# Editing a nanobody against N-(5'-phosphoribosyl)anthranilate isomerase

The target is a bacterial N-(5'-phosphoribosyl)anthranilate isomerase.

Target sequence: MTKVKICGLRTLEDVAAANVCLPDYIGFVFAEKSKRKIDRATAAQLKGKLSEEIQAVGVFVNQSIQDIVDLCNQNVIDVIQLHGEEDERFIQQLKERLPNPIIKAIPVGKTIFKQSEKADFLLFDTATVERGGSGKTFDWKLLSNEQEKPYFLAGGLTTENVTQAVSTLHPYCVDVSSGVETAGKKDQEKMKRFVKLVQEATK

Starting nanobody, numbered sequentially along the chain: QVQLQESGGGLVQPGGSLRLSCAASGDISRLNVMGWYRQSPGKQRELVATILDTGLTRHVYSVKGRFTISRENAKNAWYLQMNSLKPEDTGVYYCHAKKFGSGQSWGQGTQVTVSS

Here is the predicted structure of the unmutated complex.
């Protein structure tokens, strides 16, 4: 059964909406240049209000290992997502210190170049896409059914295309951010519909 | 929260083997992380091995190739097979479990002593 991640939660209202629709994961973004960045104190407050059925993913771009370790040890996040240029040595250093699962983002353009051997999960994302609506995805044919490592499918997902993505690729998880927003804010009705569509597409 | 109890520790000569067991009071199929930590005298508790709910296993470099983590969902237990033991493996070994989104559980610890 394909899981759901909703990324970029920033407010108590976002958490309340997540608690209603119960995705498997939510994302807290710590990357400095993100529109959806939150700080550690805010993430901790939000984590305290999050349903225990939902796992918190910390999204990082080239963050120090110590900062990631601190967030995990303080139970602010449950899962680590590395969305920068983190290499296999960086991942191994985290694994020596933490039991938390590690997702490595892999940008997808015309091809998929190097993947991670040491990450527990991969996340395939459109390499350089500014989102302006539905249908801006990478070519899903680049992901064969022979993908051995479980992966998160990201990049361009909306309620209009997620059923096809799940039916075609059978990913471990689908990851959505702007596709469930209205005017830059998480939209509870879109979140509910997205989660329901994924559940229905799975069986 | 699940309750955890270690067993299988003891005294062994260098090069010997031990098998640690962690018995859980509840259904381990609901846990996201199961693992083993150890604490050497005067040092902080450190990670040794992890098994994820997906079945993926991870071992720290100092034990890779010598230790193997495994689980048995039907018995609500997981194990650490420790081979080619060295004096630096001496310490108290703790089993650990976590369900993401909630708390974590620790066992009380079992002593492993590797000495000639």
């Amino acid at each position: 059964m394909t899981k759901v991640k909703i990324c970029g939660l920033r407010t108590l209202e976002d958490v309340a909406a997540a608690n209603v629709c119960l995705p498997d994961y939510i994302g807290f973004v710590f990357a400095e240049k993100s529109k959806r960045k939150i700080d550690r104190a805010t993430a901790a407050q939000l984590k305290g209000k999050l349903s225990e059925e939902i796992q918190a993913v910390g999204v990082f771009v080239n963050q120090s290992i110590q900062d990631i370790v601190d967030l995990c040890n303080q139970n602010v996040i449950d899962v680590i997502q590395l969305h920068g240029e983190e290499d296999e040595r960086f991942i191994q250093q985290l694994k020596e210190r933490l039991p938390n699962p590690i997702i490595k983002a892999i940008p997808v353009g015309k091809t998929i170049f190097k993947q991670s051997e040491k990450a527990d999960f991969l996340l395939f994302d459109t390499a350089t896409v500014e989102r302006g609506g539905s249908g801006k995805t990478f070519d899903w044919k680049l992901l064969s059914n022979e993908q051995e490592k479980p992966y998160f499918l990201a990049g361009g997902l909306t309620t209009e295309n997620v059923t096809q993505a799940v039916s075609t690729l059978h990913p471990y998880c689908v990851d959505v951010s702007s596709g469930v927003e209205t005017a830059g804010k998480k939209d509870q009705e879109k979140m509910k519909r997205f989660v329901k569509l994924v559940q229905e597409a799975t069986k | 929260q699940v309750q955890l109890q270690e067993s299988g520790g003891g005294l062994v000569q260098p090069g010997g083997s031990l098998r640690l067991s962690c018995a859980a009071s509840g259904d381990i199929s609901r846990l996201n992380v199961m693992g083993w930590y150890r604490q050497s005298p005067g040092k902080q508790r450190e990670l040794v091995a992890t098994i994820l709910d997906t079945g993926l296993t991870r071992h720290v470099y100092s034990v890779k190739g010598r230790f193997t983590i495994s689980r048995e969902n039907a018995k609500n237990a997981w194990y650490l097979q420790m081979n080619s033991l060295k004096p630096e493996d001496t310490g108290v070994y703790y089993c650990h479990a976590k369900k993401f989104g909630s708390g974590q559980s620790w066992g009380q610890g079992t002593q492993v002593t590797v000495s000639s």

All structures and binding effects here are model predictions, and experiments might show something different.

## Round 1: K98E/S102N

For the K98E/S102N variant, predicted affinity falls sharply from that of the starting design, which remains the parent. In CDR3, Lys98 hydrogen-bonds to target Asn75, while Ser102 grazes target Glu52. The variant cannot be placed reliably. A negative charge near the target's Asp78 may be the trouble, though the edits are not separated.

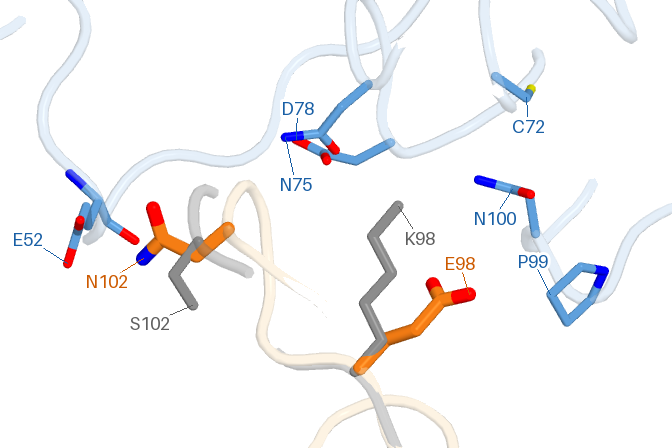
K98E/S102N on the parent's pose near target Glu52, Asn75 and Asp78, with old side chains gray, new ones orange and target residues blue. Only one of the repeated predictions is pictured each time, with dashes for its possible hydrogen bonds; the discussion ignores those that don't recur across predictions.

## Round 2: N32D/R58L

Per the model, N32D/R58L probably impairs recognition severely, leaving no dependable pose. Asn32 in CDR1 only brushes target Gln55, but Arg58 in CDR2 forms a salt bridge with target Asp120 and hydrogen-bonds to the target backbone at Leu98, Pro99 and Asn100. Leucine's side chain can do neither, making it the likelier culprit.

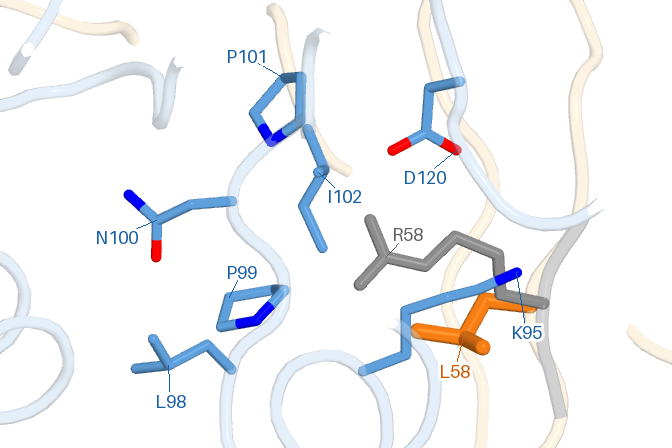
R58L on the parent's pose, near target Leu98, Asn100 and Asp120.

## Round 3: T54V/F100K

For predicted binding, T54V/F100K is beneficial, and the variant becomes the parent. Val54 in CDR2 keeps threonine's contact with target Phe121 and adds Tyr172, aromatic partners that suit a nonpolar side chain. Lys100 in CDR3 trades phenylalanine's contacts with target Asp78 and Pro101 for Glu53, retaining Gln55. Binder Asn32 also gains a hydrogen bond to Gln55. Either edit could account for the gain.

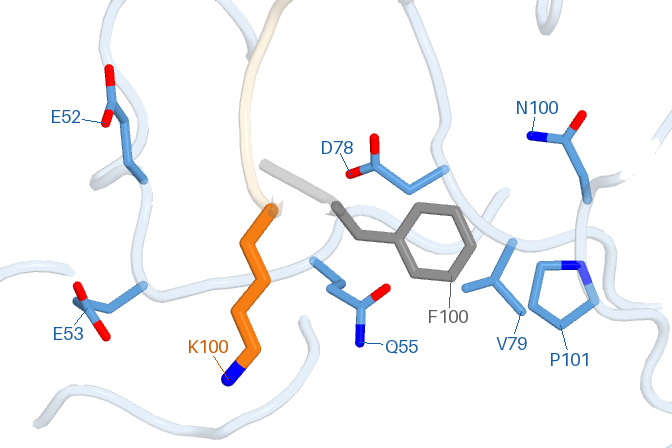
F100K beside target Glu53, Gln55 and Asp78.

## Round 4: L56I

The computed verdict on L56I is an improved binder, and the edit is carried forward. Both leucine and isoleucine at this CDR2 position rest against target Asp120. Branching closer to the backbone may give a better fit, but the contacts do not explain the gain.

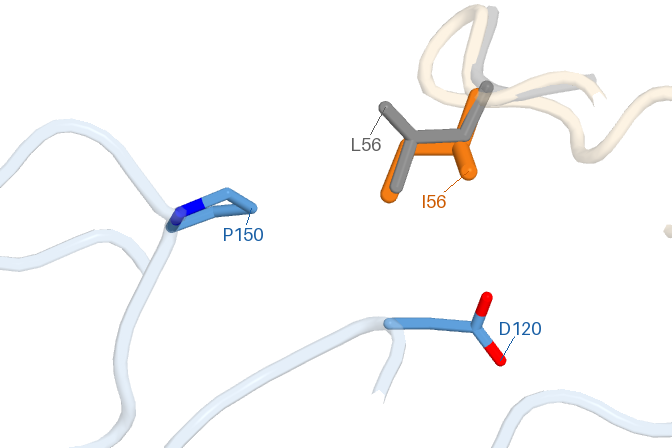
L56I near target Asp120 and Pro150.

## Round 5: T50K/L52V

The modelled interface after T50K/L52V is plausibly far less stable, with no trustworthy pose. In the parent's CDR2, Thr50 lies against target Pro99, and Leu52 against target Pro101 and Asp120. Lysine may crowd a charge against proline, while the shorter valine may leave a gap.

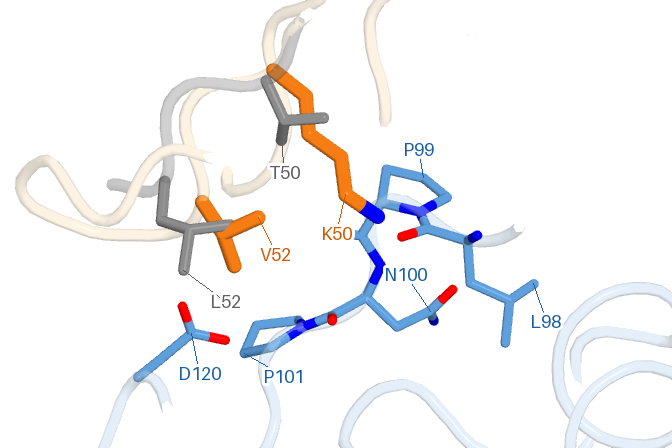
T50K/L52V on the parent's pose, near target Pro99, Pro101 and Asp120.

## Round 6: N32T/K100S

With N32T/K100S, predicted affinity rises, giving a new parent. Thr32 replaces asparagine's hydrogen bond to target Gln55 with close contact. Ser100 still touches Gln55, as lysine did, and adds a hydrogen bond to the backbone of target Glu52. Binder Arg30 now meets target Glu53. Smaller side chains may let the loops settle closer.

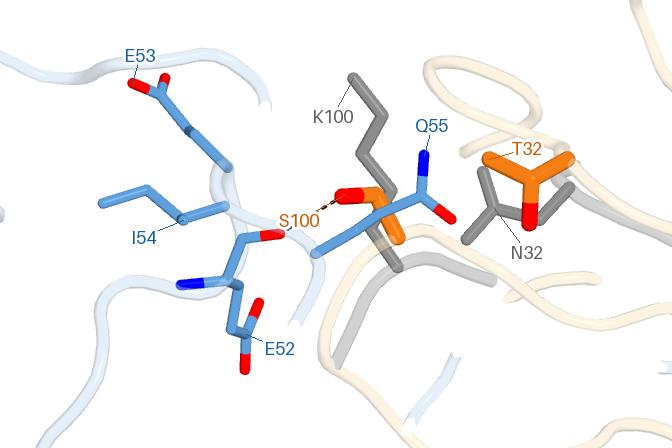
N32T/K100S beside target Glu52, Glu53 and Gln55.

## Round 7: I56H/K98L

The model suggests that I56H/K98L greatly weakens recognition, so the parent stays. His56 leaves target Asp120 for Lys149 and Pro150. Leu98 leans on target Asn100, which lysine only skimmed, but cannot hydrogen-bond to the polar residues nearby. Either change could be costly.

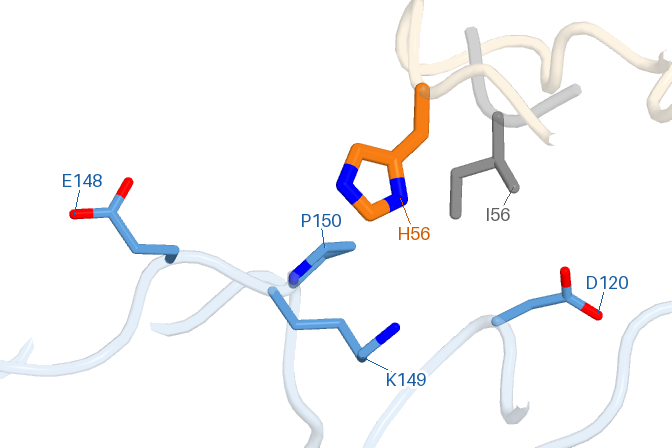
I56H among target Asp120, Lys149 and Pro150.

## Round 8: T32S

T32S is predicted to be detrimental to binding and is dropped. Serine lacks threonine's methyl group and hardly reaches target Gln55. That lost packing probably explains the decline, which comes even though binder Lys98 regains its hydrogen bond to target Asn75.

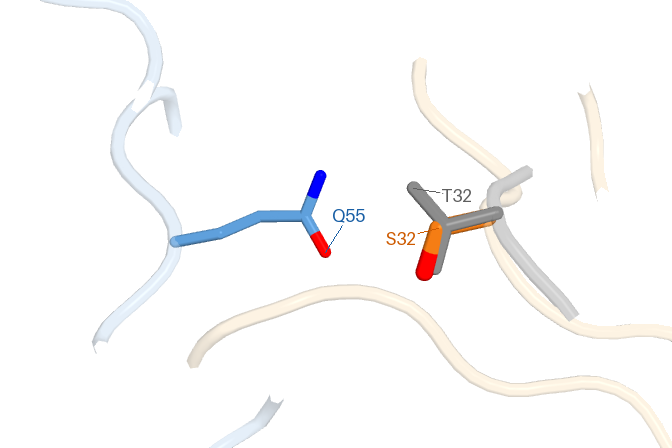
T32S next to target Gln55.

## Round 9: I56F/K98L

The verdict on I56F/K98L is a badly impaired binder, as modelled. Phe56 gives up target Asp120 and finds no lasting partner, while Leu98 again meets target Asn100. Binder Thr32 loses target Gln55, and framework Leu47 loses target Leu98 and Pro99. As in round 7, a ring at 56 accompanies K98L, so the blame cannot be divided.

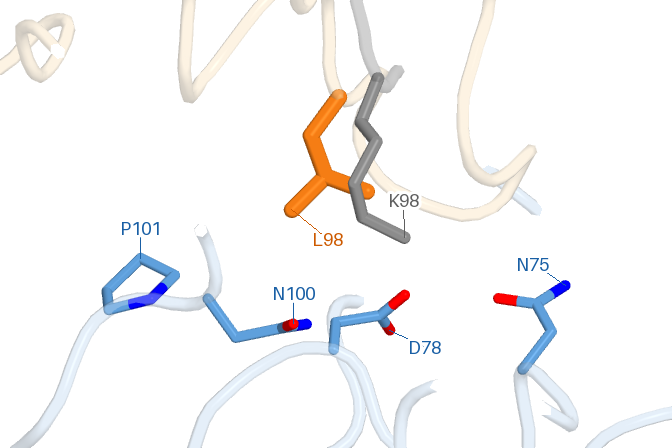
K98L near target Asn75, Asp78 and Asn100.

## Round 10: R58V/S100N

After R58V/S100N, the predicted interface is plausibly much less stable, and its geometry is uncertain. Valine cannot reproduce Arg58's bonds to target Asp120 and the nearby backbone, echoing round 2. Asparagine may also disturb Ser100's hydrogen bond to target Glu52.

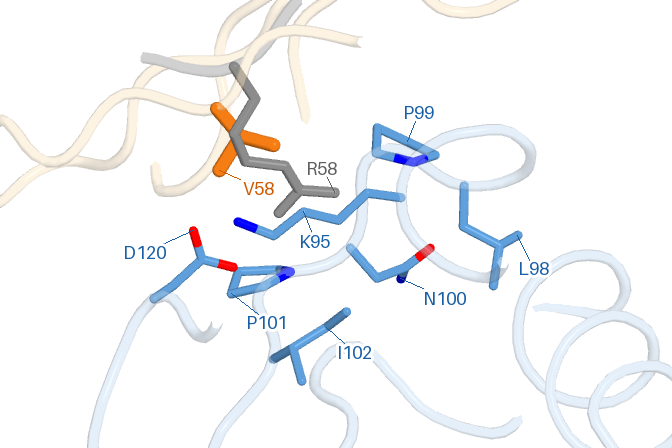
R58V near target Lys95, Asn100 and Asp120.

## Round 11: T32E/S100W

Relative to the parent, predicted affinity drops steeply for T32E/S100W. Glu32 has only glancing contact with target Gln55, where threonine sat snugly. Trp100 reaches target Lys3 but forfeits serine's hydrogen bond to Glu52. A new salt bridge from binder Lys98 to target Asp78 does not compensate, suggesting that bulk or negative charge fits poorly here.

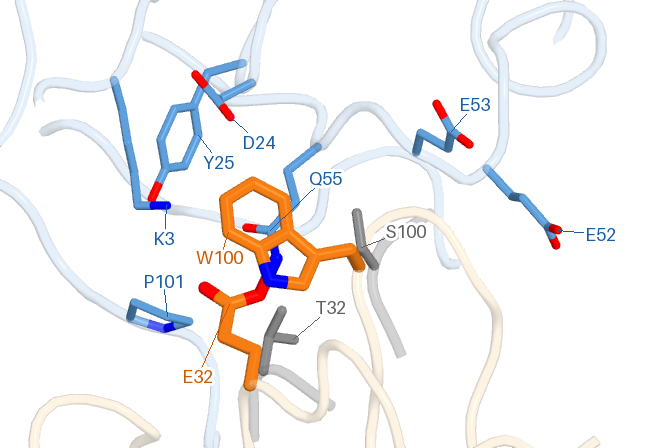
T32E/S100W near target Lys3, Glu52 and Gln55.

## Round 12: L52I/I56L

According to the model, L52I/I56L probably impairs recognition, and the parent stands. Ile52 keeps target Pro101 but loses leucine's contact with Asp120. Leu56 still touches Asp120, yet reverses the favorable edit of round 4. Even among isomers, shape seems to matter.

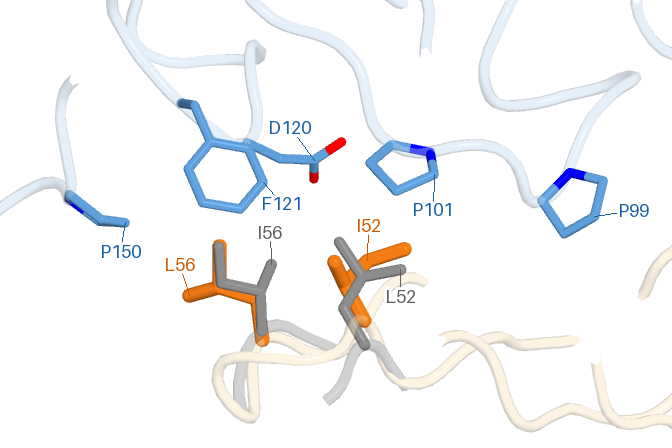
L52I/I56L beside target Pro101 and Asp120.

## Round 13: R58N

For predicted binding, R58N is about neutral, and the parent keeps arginine. Asn58 gives up the salt bridge and backbone bonds, but hydrogen-bonds to target Lys95 and Asp120. It also removes a positive charge close to Lys95. Together with the leucine and valine variants, this suggests that hydrogen bonding matters more than charge here.

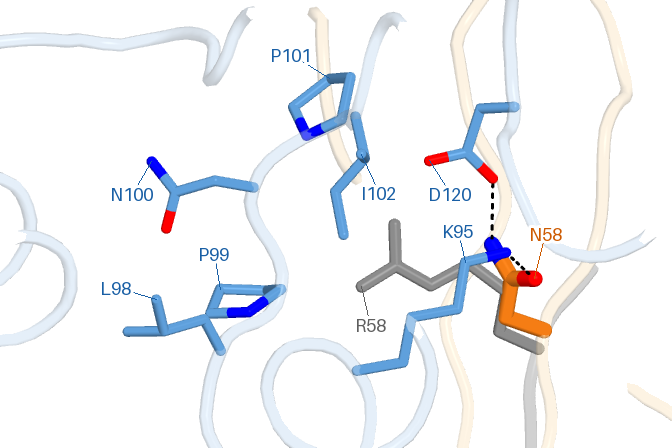
R58N near target Lys95 and Asp120.

## Round 14: T32S/L52P

The model's verdict on T32S/L52P is a severely impaired binder, with no settled pose. Ser32 was already unfavorable alone. Proline probably adds to the damage by constraining the CDR2 backbone and removing Leu52's reach toward target Pro101 and Asp120.

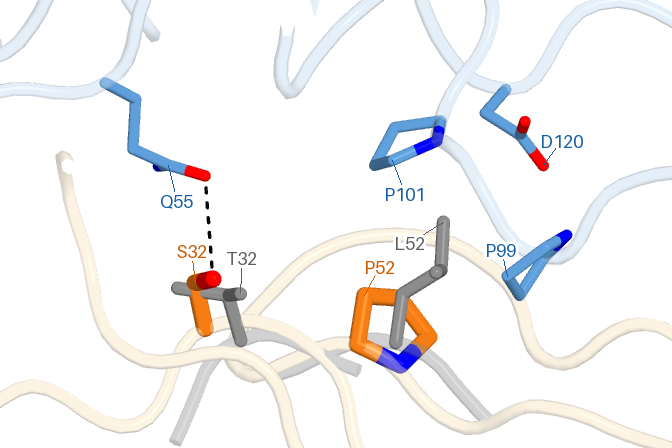
T32S/L52P near target Gln55, Pro101 and Asp120.

## Round 15: K98Y/G101H

The computed interface with K98Y/G101H is plausibly less stable, so neither edit is kept. Both CDR3 positions previously made only faint contacts. Now Tyr98 hydrogen-bonds to target Asp78, and His101 to the backbone of target Lys47 and Leu50. However, binder Leu47 and Thr50 lose their hold on the target's Leu98–Pro99 loop, so the larger side chains may shift the whole nanobody.

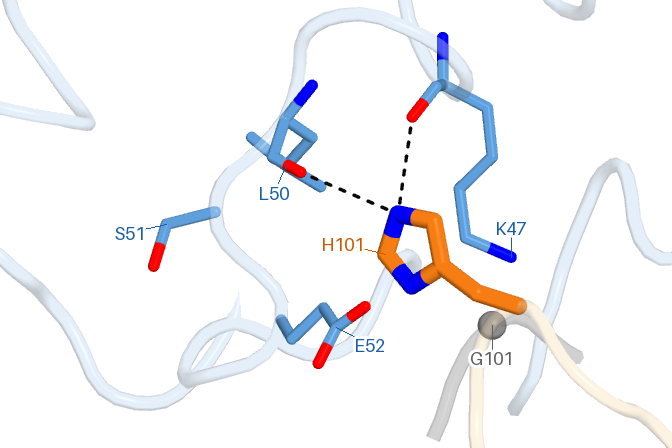
G101H near target Lys47, Leu50 and Glu52, with the parent laid onto the new pose.

## Round 16: S100G/S102G

Predicted affinity rises for S100G/S102G, which becomes the parent. Both glycines touch the target only lightly. Ser100's hydrogen bond to target Glu52 disappears, as does binder Thr32's packing against target Gln55. In exchange, binder Lys98 forms a salt bridge with target Asp78 and a hydrogen bond with Asn75. A slimmer, more flexible CDR3 may help the lysine settle there.

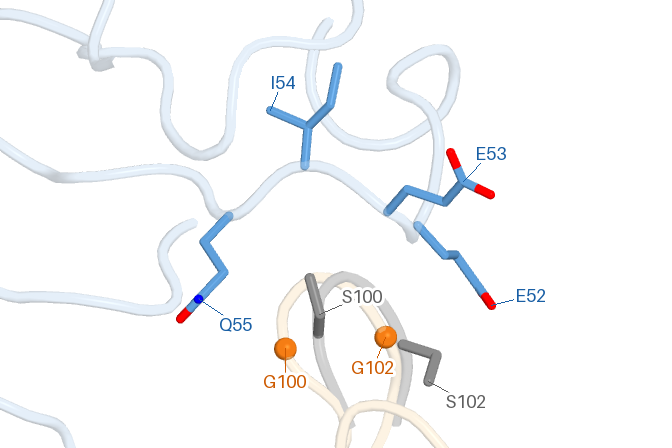
S100G/S102G beside target Glu52, Glu53 and Gln55.

## Round 17: K98Y/G100F

In the model, K98Y/G100F probably harms recognition greatly, and no reliable pose emerges. Tyrosine cannot keep Lys98's salt bridge to target Asp78, and phenylalanine restores bulk near target Gln55. The starting design accommodated Phe100, so that ring alone may not explain the result.

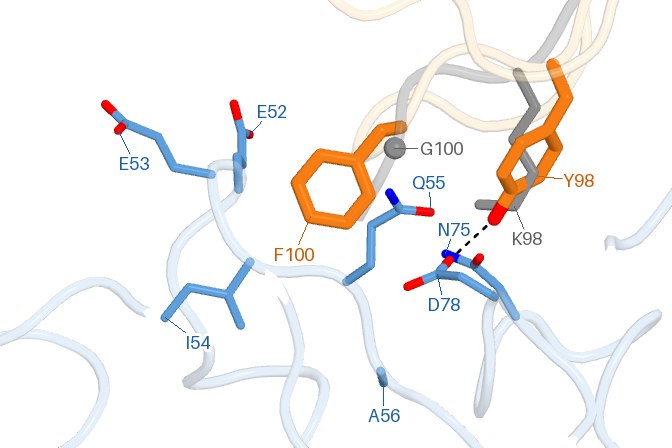
K98Y/G100F near target Gln55, Asn75 and Asp78.

## Round 18: I56T/G103R

I56T/G103R is computed to be roughly neutral for binding and is not adopted. Thr56 loosens isoleucine's contact with target Asp120, while Arg103 in CDR3 lies against target Asn75, which glycine scarcely reached. A loss and a gain may cancel, or both edits may matter little.

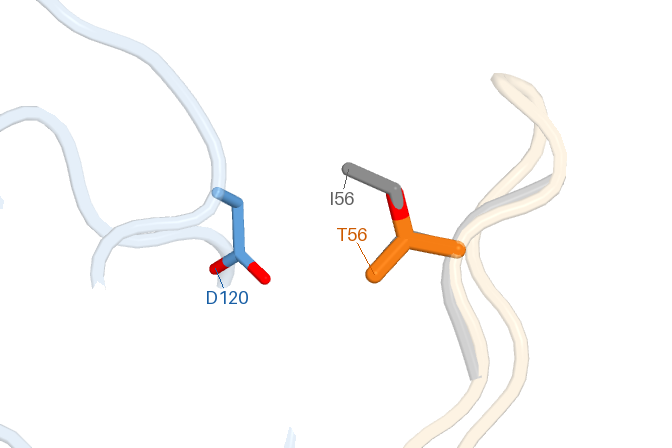
I56T next to target Asp120.

## The resulting design

The best design comes from round 16 and differs from the start by N32T/T54V/L56I/F100G/S102G. It is predicted to bind far better, with a confidently modelled interface.

Final sequence: QVQLQESGGGLVQPGGSLRLSCAASGDISRLTVMGWYRQSPGKQRELVATILDVGITRHVYSVKGRFTISRENAKNAWYLQMNSLKPEDTGVYYCHAKKGGGGQSWGQGTQVTVSS

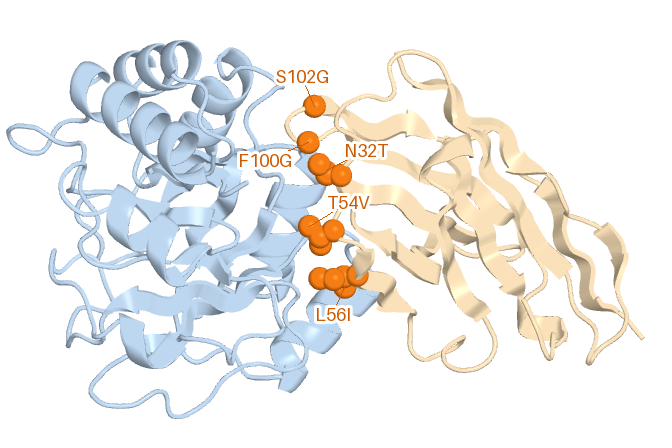
The final complex, with the target pale blue, the binder pale orange and side chains that differ from the start as orange spheres.

## What this target wants from a binder

The predictions favor compact, largely nonpolar packing around the target's Leu98–Pro101 stretch, supplied by binder Val33, Leu47, Thr50 and Leu52. Alongside, Val54 meets target Phe121 and Tyr172, Ile56 meets Asp120, and framework Val60 and Tyr61 rest on the helix bearing Glu96.

Two polar anchors accompany this packing. Binder position 58 appears to need a hydrogen-bonding side chain, arginine or asparagine, facing target Asp120. Position 98 favors lysine, facing target Asn75 and Asp78. The rest of the CDR3 tip does best small, with glycines at 100 to 102, and threonine is preferred to serine at 32.

The changes to avoid, mostly inferred from paired edits, are nonpolar residues at 58, replacements for Lys98 or Leu52, rings at 56, acidic residues at 32 and bulk at the CDR3 tip. New contacts seem to offer little when they come at the cost of the packing around target Pro99.